The target is an HSP20 family protein from Planifilum, possibly just one domain of it.

Target sequence: MESGFPWRKWVQLADRFLGEDFWSDLEKEVPDSVPKVDVYHTRSEVIVLVDLPGMEDLSRLQLRTDGQHLMIKGNIPSRYDRLDVSVAERPKGEFHRSIPLGAWVTRHQARARYRRGVLEVRLPKVSAPKTAPIRVREG

Starting nanobody (both chains are numbered sequentially): EVQLVESGGGLVQAGGSLRLSCVASGIPLRLYTMAWYRQPPGNERDWVATIFAASIDYADSVKGRFTVSRDNAKNTLYLQMNSLEPEDTATYYCWDQFNNIWGQGTLVTVSS

Here is the predicted structure of the unmutated complex.
């Protein structure tokens, strides 16, 4: 339904009154989607690939799921903070993303691997969480 | 080739503590999801805890009593078990969850 909104007409009107610099500034204000991700589906799993090049220390990387989103947070270290920079395009600092998975997933059987700059997270698909069995301890 | 070797099991009285170790070879365990499972006598394996990076999850039955940690220099995963109860009696396994590799297990017996 978002595609049916008349954004094209609004863009055309804004261009006529505000000029191209207006839209250029809006594009700069769009939240940076860092780190970049892909989400894939198999019959039984959701697979999330996350670009995290050069992250040798994972001690600040956290993964969580609410069953429908993968939440990732961490820190991309800056190596040369005290040096002058003339071009600065690489992401640095704290990040967090909430990634919609497009399916219900388990919270406990997620498996992750970091290799060659890519974090791979596999989350087994499940039914809605209200039907998940709760083991009652008979202690 | 990936190998996991658990140790540290034994007999302990209720209320006591034990620390289990899992030494990994063939992978740097810090880069993979690792887990602790336990198998009580005559029962199926139950999930205990999972660790990846800074993310650690625990089963409700062990929260507050068990702590997972890692020593990356020794490529070793730990399970610190405190306030042990007879229900904690089981063979404890570490698991490389990504590669589906299990250790041999270490037996923990908690006497009343």
């Amino acid at each position: 339904m978002e595609s049916g909104f008349p954004w094209r007409k609004w863009v055309q009107l804004a261009d006529r009154f505000l000029g191209e610099d207006f839209w250029s500034d809006l594009e700069k204000e769009v939240p940076d989607s860092v780190p970049k991700v892909d989400v894939y589906h198999t019959r039984s799993e959701v697979i999330v690939l996350v670009d995290l090049p050069g992250m040798e220390d994972l001690s600040r990387l956290q993964l969580r799921t609410d069953g429908q989103h993968l939440m990732i947070k961490g820190n991309i270290p800056s190596r040369y903070d005290r040096l002058d920079v003339s071009v600065a395009e690489r992401p640095k600092g704290e990040f967090h993303r909430s990634i919609p998975l497009g399916a219900w997933v388990t919270r406990h059987q997620a498996r992750a691997r970091y290799r060659r700059g890519v974090l791979e997270v596999r989350l087994p698909k499940v039914s809605a969480p209200k039907t998940a069995p709760i083991r009652v301890r008979e202690g | 080739e990936v190998q996991l070797v658990e140790s540290g099991g034994g007999l302990v009285q209720a209320g006591g503590s034990l620390r289990l170790s899992c030494v990994a070879s063939g992978i740097p365990l810090r880069l993979y999801t690792m887990a602790w499972y336990r198998q009580p006598p005559g029962n199926e394996r139950d999930w205990v805890a999972t660790i990846f990076a800074a993310s650690i999850d625990y089963a409700d039955s062990v929260k507050g009593r068990f702590t997972v940690s890692r020593d990356n220099a020794k490529n070793t995963l730990y399970l610190q078990m405190n306030s042990l109860e007879p229900e904690d009696t089981a063979t404890y396994y570490c698991w490389d969850q990504f590669n589906n590799i299990w250790g041999q297990g270490t037996l923990v017996t908690v006497s009343s």

Every structure and effect on binding described here comes from computation, not experiment.

## Phe52Met

Binder Phe52, in CDR2, lies against target Leu63, Ala112, Arg113 and Leu119. The call for Phe52Met is that predicted binding is far down, so the starting design remains the baseline. The variant has no reliable modelled placement. Methionine is also hydrophobic, but a flexible chain probably fills this largely nonpolar patch less well than a rigid ring.

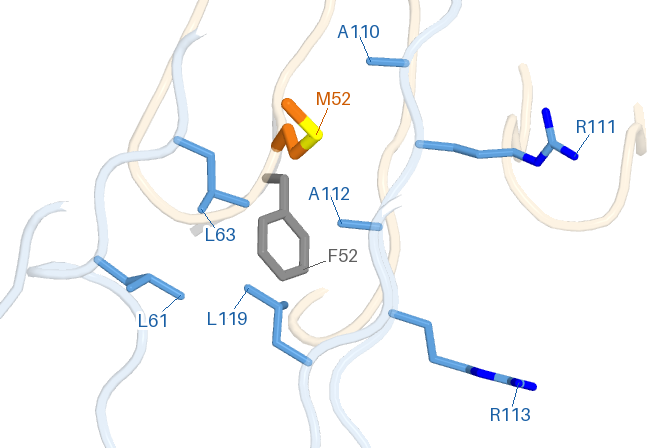
Phe52Met near target Leu63, Ala112, Arg113 and Leu119, with the old side chain gray, the new one orange and target residues blue. Dashes in these pictures mark polar contacts in a single prediction; some don't hold up in repeat predictions, and the text doesn't count them.

## Leu31Pro

Binder Leu31, in CDR1, touches target Tyr114 and shares a backbone hydrogen bond with it. The verdict on Leu31Pro is greatly reduced predicted binding, and it is dropped. No dependable complex emerges. Proline lacks an amide hydrogen and restricts the backbone, either of which could disrupt the pairing with Tyr114.

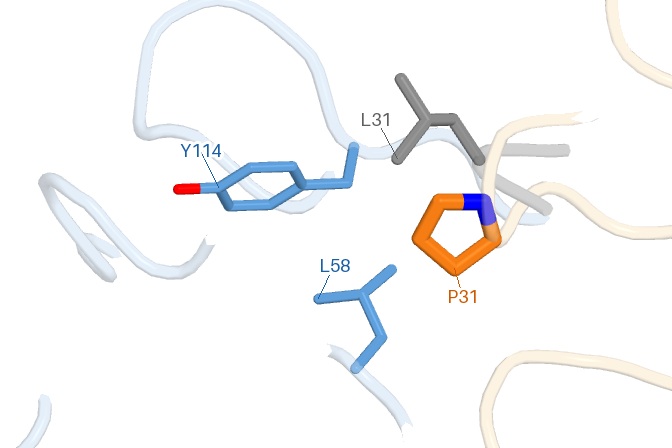
Leu31Pro laid onto the earlier design's pose, with target Leu58 and Tyr114.

## Leu31Phe

The same binder leucine, paired with target Tyr114, becomes aromatic. It seems from the prediction that the Leu31Phe variant binds more strongly, and it becomes the baseline. Phe31 keeps the Tyr114 contact and hydrogen bond and also reaches target Leu58, while binder Phe98 gains a backbone hydrogen bond to target Arg111. The ring likely helps by covering more hydrophobic surface without disturbing the backbone.

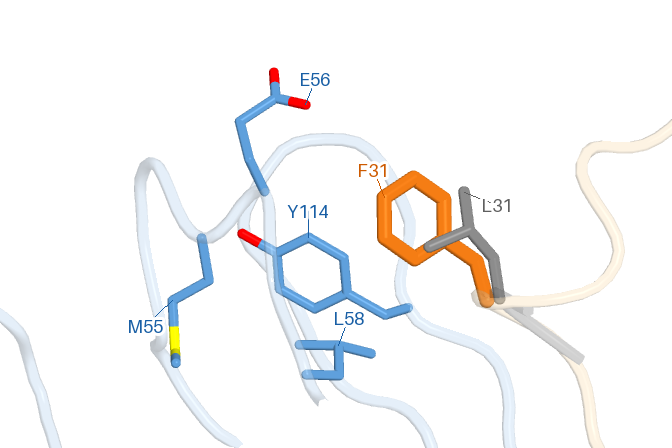
Leu31Phe with target Met55, Glu56, Leu58 and Tyr114.

## Arg30Leu

Binder Arg30, in CDR1, only grazes target Glu56 and Leu58. Arg30Leu, when placed in the baseline, shifts predicted binding unfavorably and is not kept. Leu30 rests against Leu58, and binder Ala54 picks up target Arg60. These added contacts do not explain the decline, though losing a positive charge near acidic Glu56 might.

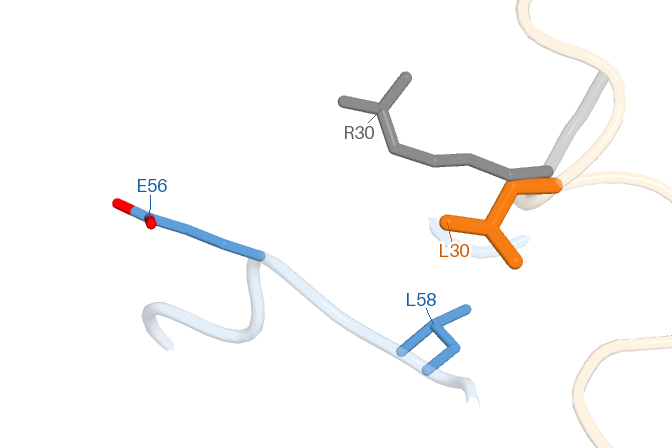
Arg30Leu with target Glu56 and Leu58.

## Phe31Trp and Phe52Ser

Binder Phe31 touches target Leu58 and Tyr114, while binder Phe52 now sits among target Leu61, Leu63, Ala112 and Leu119. The variant with Phe31Trp and Phe52Ser is predicted to bind far less tightly than the baseline, and both mutations are discarded. Its position on the target is uncertain. A small polar serine would leave the hydrophobic patch uncovered, a plausible cause, but the tryptophan's effect cannot be separated out.

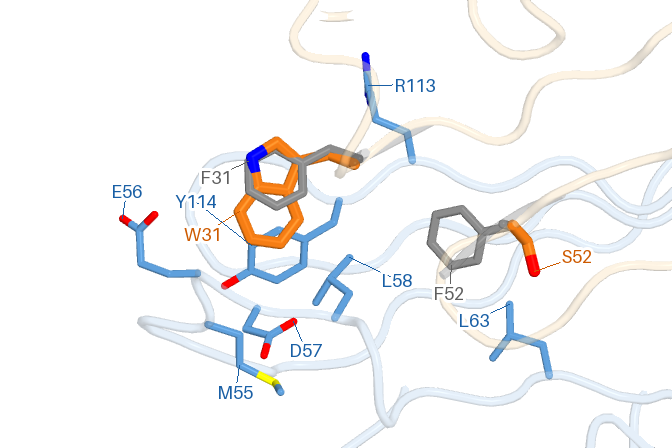
Phe31Trp and Phe52Ser laid onto the earlier design's pose, with target residues including Leu58, Leu63, Arg113 and Tyr114.

## Tyr32Leu

Binder Tyr32, in CDR1, lies against target Arg113. Consider Tyr32Leu, which tends to worsen predicted binding, so tyrosine stays. Leu32 still meets Arg113, but binder Phe98 loses its backbone hydrogen bond to target Arg111. Tyrosine's broad, electron-rich ring may suit the arginine's flat, charged end better than a branched aliphatic group does.

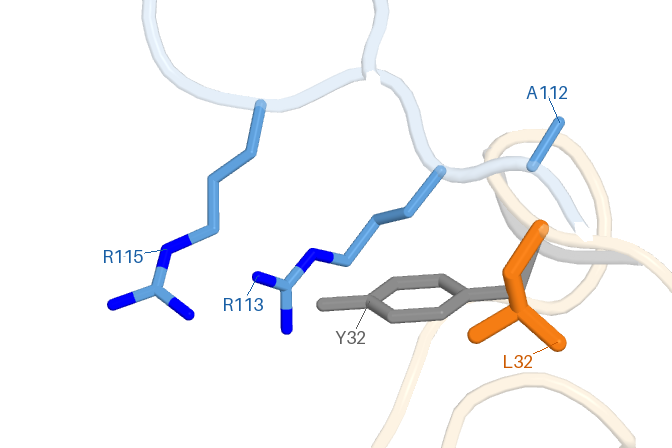
Tyr32Leu with target Ala112, Arg113 and Arg115.

## Phe98Asn

Binder Phe98, in CDR3, covers target Arg111, Ala112, Arg113 and Glu120, and its backbone hydrogen-bonds to Arg111. The call for Phe98Asn is that predicted binding is down, and the baseline stands. Asn98 trades all of this for a hydrogen bond to the Ala112 backbone. Binder Phe31 gains target Glu56, and binder Phe52 gains target Leu58 and Arg113, but these apparently cannot replace a ring lying across long, charged side chains.

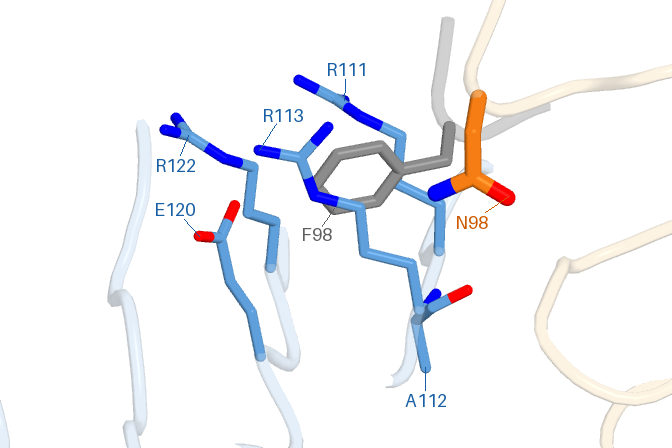
Phe98Asn with target Arg111, Ala112, Arg113, Glu120 and Arg122.

## Ala53Gly and Phe98Trp

Binder Ala53, in CDR2, touches target Leu58 and Leu61, and binder Phe98 spans target Arg111, Ala112, Arg113 and Glu120. The verdict on Ala53Gly with Phe98Trp is improved predicted binding, and both enter the baseline.

Gly53 only brushes the leucines. Trp98 lacks the backbone hydrogen bond to Arg111 but keeps the other contacts and extends to target Arg122. Binder Arg30 now hydrogen-bonds to the target's Glu56 backbone, and binder Phe52 and Ala54 touch target Leu58 and Arg60, respectively. The larger ring may suit the arginine-rich surface, and glycine may let CDR2 settle, but neither mutation is tested alone.

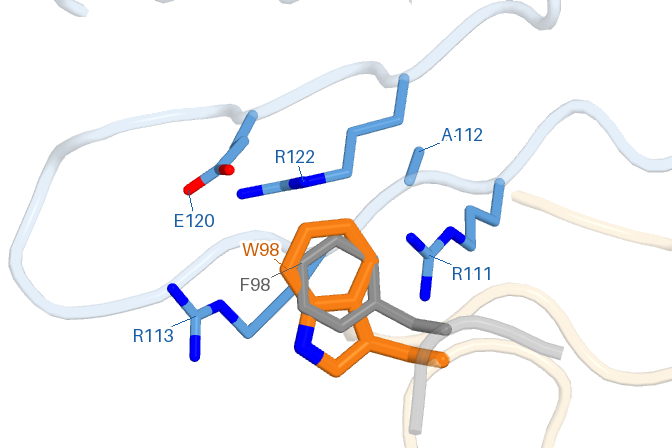
Phe98Trp with target Arg111, Ala112, Arg113, Glu120 and Arg122.

## Phe31Gln

Binder Phe31 now contacts target Glu56, Leu58 and Tyr114. It seems that the Phe31Gln variant binds less strongly than the baseline in the model, so phenylalanine is retained. Gln31 keeps only the backbone hydrogen bond with Tyr114, and binder Arg30 loses its bond to Glu56. As with the leucine comparison, hydrophobic coverage appears to add something beyond backbone pairing.

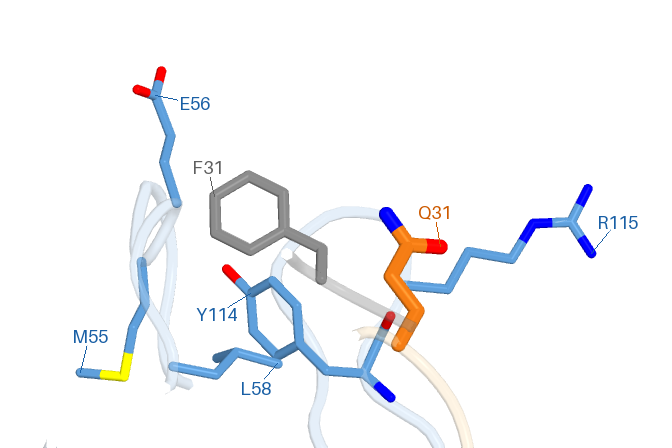
Phe31Gln with target residues including Glu56, Leu58 and Tyr114.

## Tyr32His and Ala54Leu

Binder Tyr32 touches target Arg113. Binder Ala54, in CDR2, touches target Arg60 and pairs backbones with target Leu61. Placed in the baseline, Tyr32His and Ala54Leu shift predicted binding very unfavorably, and neither is kept.

His32 still meets Arg113, while Leu54 keeps alanine's interactions and adds target Ser59 and Gln62. Binder Ser55 and Gln97 gain contact with target Leu63 and Gln109, respectively, but binder Arg30 loses its bond to target Glu56. The contacts do not account for so large a drop, and either mutation could be responsible.

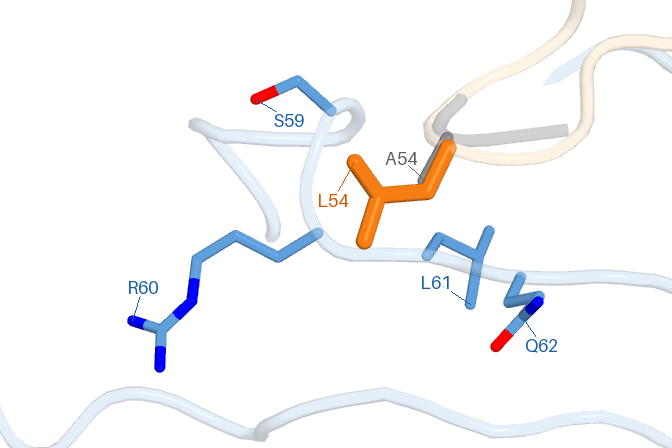
Ala54Leu with target Ser59, Arg60, Leu61 and Gln62.

## Gly53Tyr

Binder Gly53 makes only glancing contact with target Leu58 and Leu61. The Gly53Tyr variant is expected to bind far less tightly than the baseline and is set aside. The model gives it no trustworthy placement. Although the nearby leucines could suit a ring chemically, there is probably no room for one.

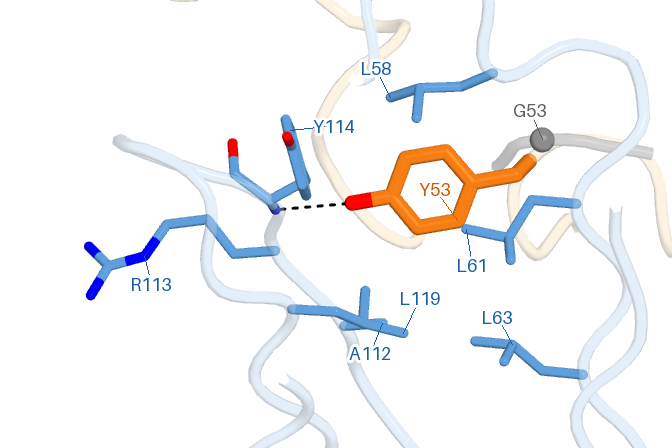
Gly53Tyr with target residues including Leu58, Leu61, Leu63 and Leu119.

## Pro28Arg

Binder Pro28, in CDR1, has no consistent contact with the target. Consider Pro28Arg, which tends to leave predicted binding about where it was and is not adopted. Arg28 makes no lasting contact either. Binder Arg30 gains a salt bridge with target Glu56, while binder Gln97 loses a hydrogen bond to the target's Gln109 backbone. Position 28 likely lies outside the working interface.

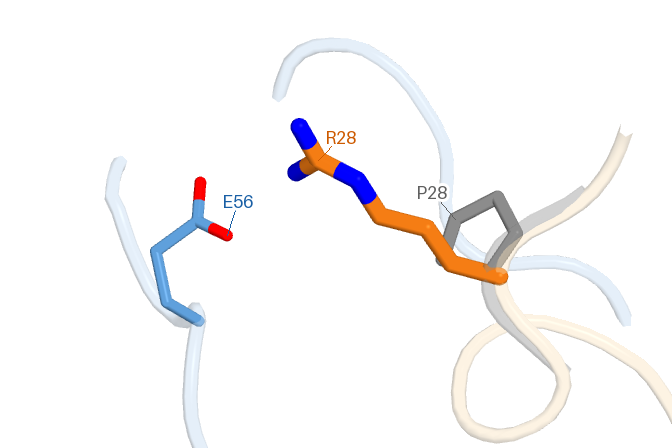
Pro28Arg with target Glu56.

## Tyr32Arg and Ala54Pro

Binder Tyr32 rests against target Arg113, and binder Ala54 touches target Arg60 while hydrogen-bonding to the Leu61 backbone. The call for Tyr32Arg with Ala54Pro is that predicted binding is sharply down, and the baseline holds. No convincing complex forms in the model. Arg32 could repel Arg113, and Pro54 could break the backbone pairing, but their effects cannot be told apart.

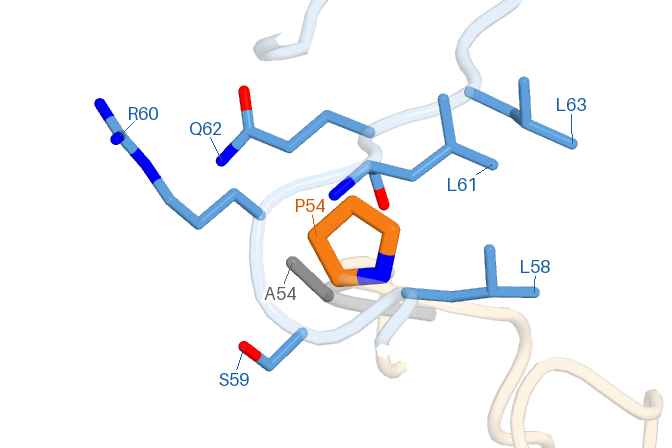
Ala54Pro laid onto the earlier design's pose, with target residues including Arg60 and Leu61.

## Asn100Arg

Binder Asn100, in CDR3, makes no persistent target contact. The verdict on Asn100Arg is improved predicted binding, and it joins the baseline. Arg100 sits near target Arg111, a like-charge pairing that does not explain the gain. The benefit may be indirect: binder Arg30 and Phe31 now touch target Asp57, and binder Trp98 forms a backbone hydrogen bond to Arg111, although binder Gln97 loses its bond to target Gln109.

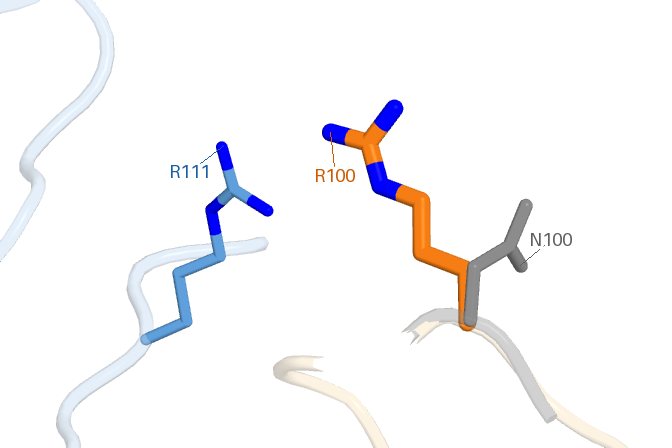
Asn100Arg with target Arg111.

## Thr33Trp

Binder Thr33, in CDR1, touches target Arg111 and hydrogen-bonds to the target's Ala112 backbone through both its own backbone and its side chain. It seems that the Thr33Trp variant binds less strongly than the baseline, as modelled, so threonine remains. Trp33 keeps the backbone pairing and lies against target Ala110, Arg111 and Ala112. The side-chain bond disappears, however, as does binder Trp98's bond to Arg111. A small, well-placed hydroxyl is probably worth more here than bulk.

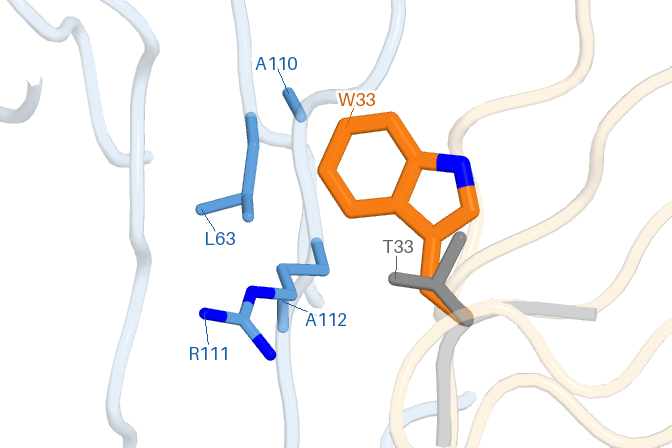
Thr33Trp with target Leu63, Ala110, Arg111 and Ala112.

## Gly53Arg

Binder Gly53 again starts with only faint contact to target Leu58 and Leu61. Gly53Arg, when placed in the baseline, shifts predicted binding far in the unfavorable direction and is dropped. No credible docked arrangement results. Since tyrosine fares similarly, size is the likely shared problem, perhaps compounded here by a charge beside leucines.

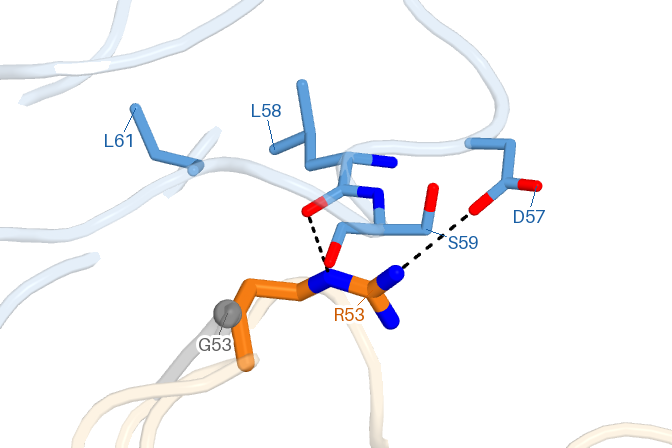
Gly53Arg with target Asp57, Leu58, Ser59 and Leu61.

## Thr33Pro and Asp57Glu

Binder Thr33 touches target Arg111 and hydrogen-bonds to Ala112, while binder Asp57, in CDR2, forms a salt bridge with target Arg107. The variant with Thr33Pro and Asp57Glu is predicted to bind much less tightly than the baseline, and neither mutation is carried forward. Its binding mode is unresolved. Proline removes both the hydroxyl and the amide hydrogen, whereas glutamate preserves the charge, so Thr33Pro is the likelier cause, though it is not isolated.

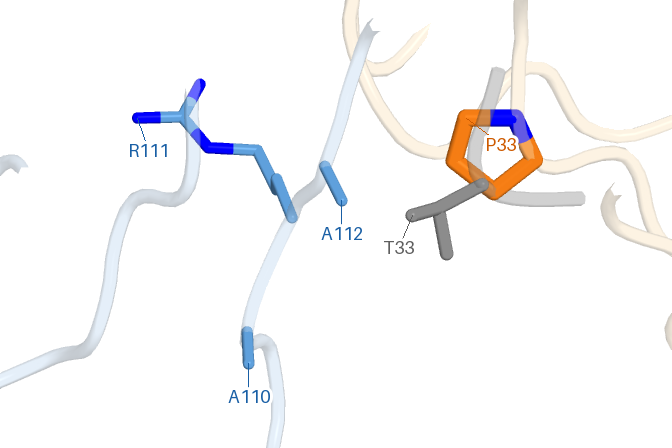
Thr33Pro with target Ala110, Arg111 and Ala112.

## The final design and what the target favors

The best design carries Leu31Phe, Ala53Gly, Phe98Trp and Asn100Arg. It has a confidently modelled interface and is predicted to bind far better than the starting nanobody.

Final sequence: EVQLVESGGGLVQAGGSLRLSCVASGIPLRFYTMAWYRQPPGNERDWVATIFGASIDYADSVKGRFTVSRDNAKNTLYLQMNSLEPEDTATYYCWDQWNRIWGQGTLVTVSS

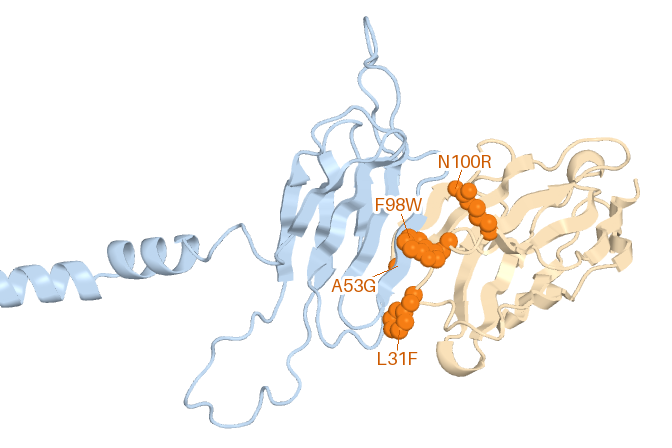
The whole final complex, with the target pale blue, the binder pale orange and side chains that differ from the start as orange spheres.

The predictions favor a binder that pairs with the target's exposed backbone and covers the neighboring side chains with aromatic rings. Binder positions 31, 33 and 54 pair with target Tyr114, Ala112 and Leu61, respectively. Phenylalanine suits binder position 31, against target Leu58 and Tyr114, and position 52, in the patch around target Leu61, Leu63 and Leu119. The target's arginine-rich surface favors tyrosine at binder position 32 and a large ring at 98, where tryptophan's gain is shared with Gly53.

Elsewhere on the binder, the predictions favor threonine's hydroxyl at 33, a very small residue at 53 and arginine at 30, near target Glu56. Arg100 is also favored, for unclear reasons. Binder Asp57's salt bridge to target Arg107 is present in the final model but is never tested alone.

The changes to avoid, by these predictions, are proline at backbone-pairing positions, bulk at 33 or 53, and nonaromatic replacements at 31, 32, 52 or 98. Extra contacts alone are a poor guide, since several variants gain them while predicted binding falls.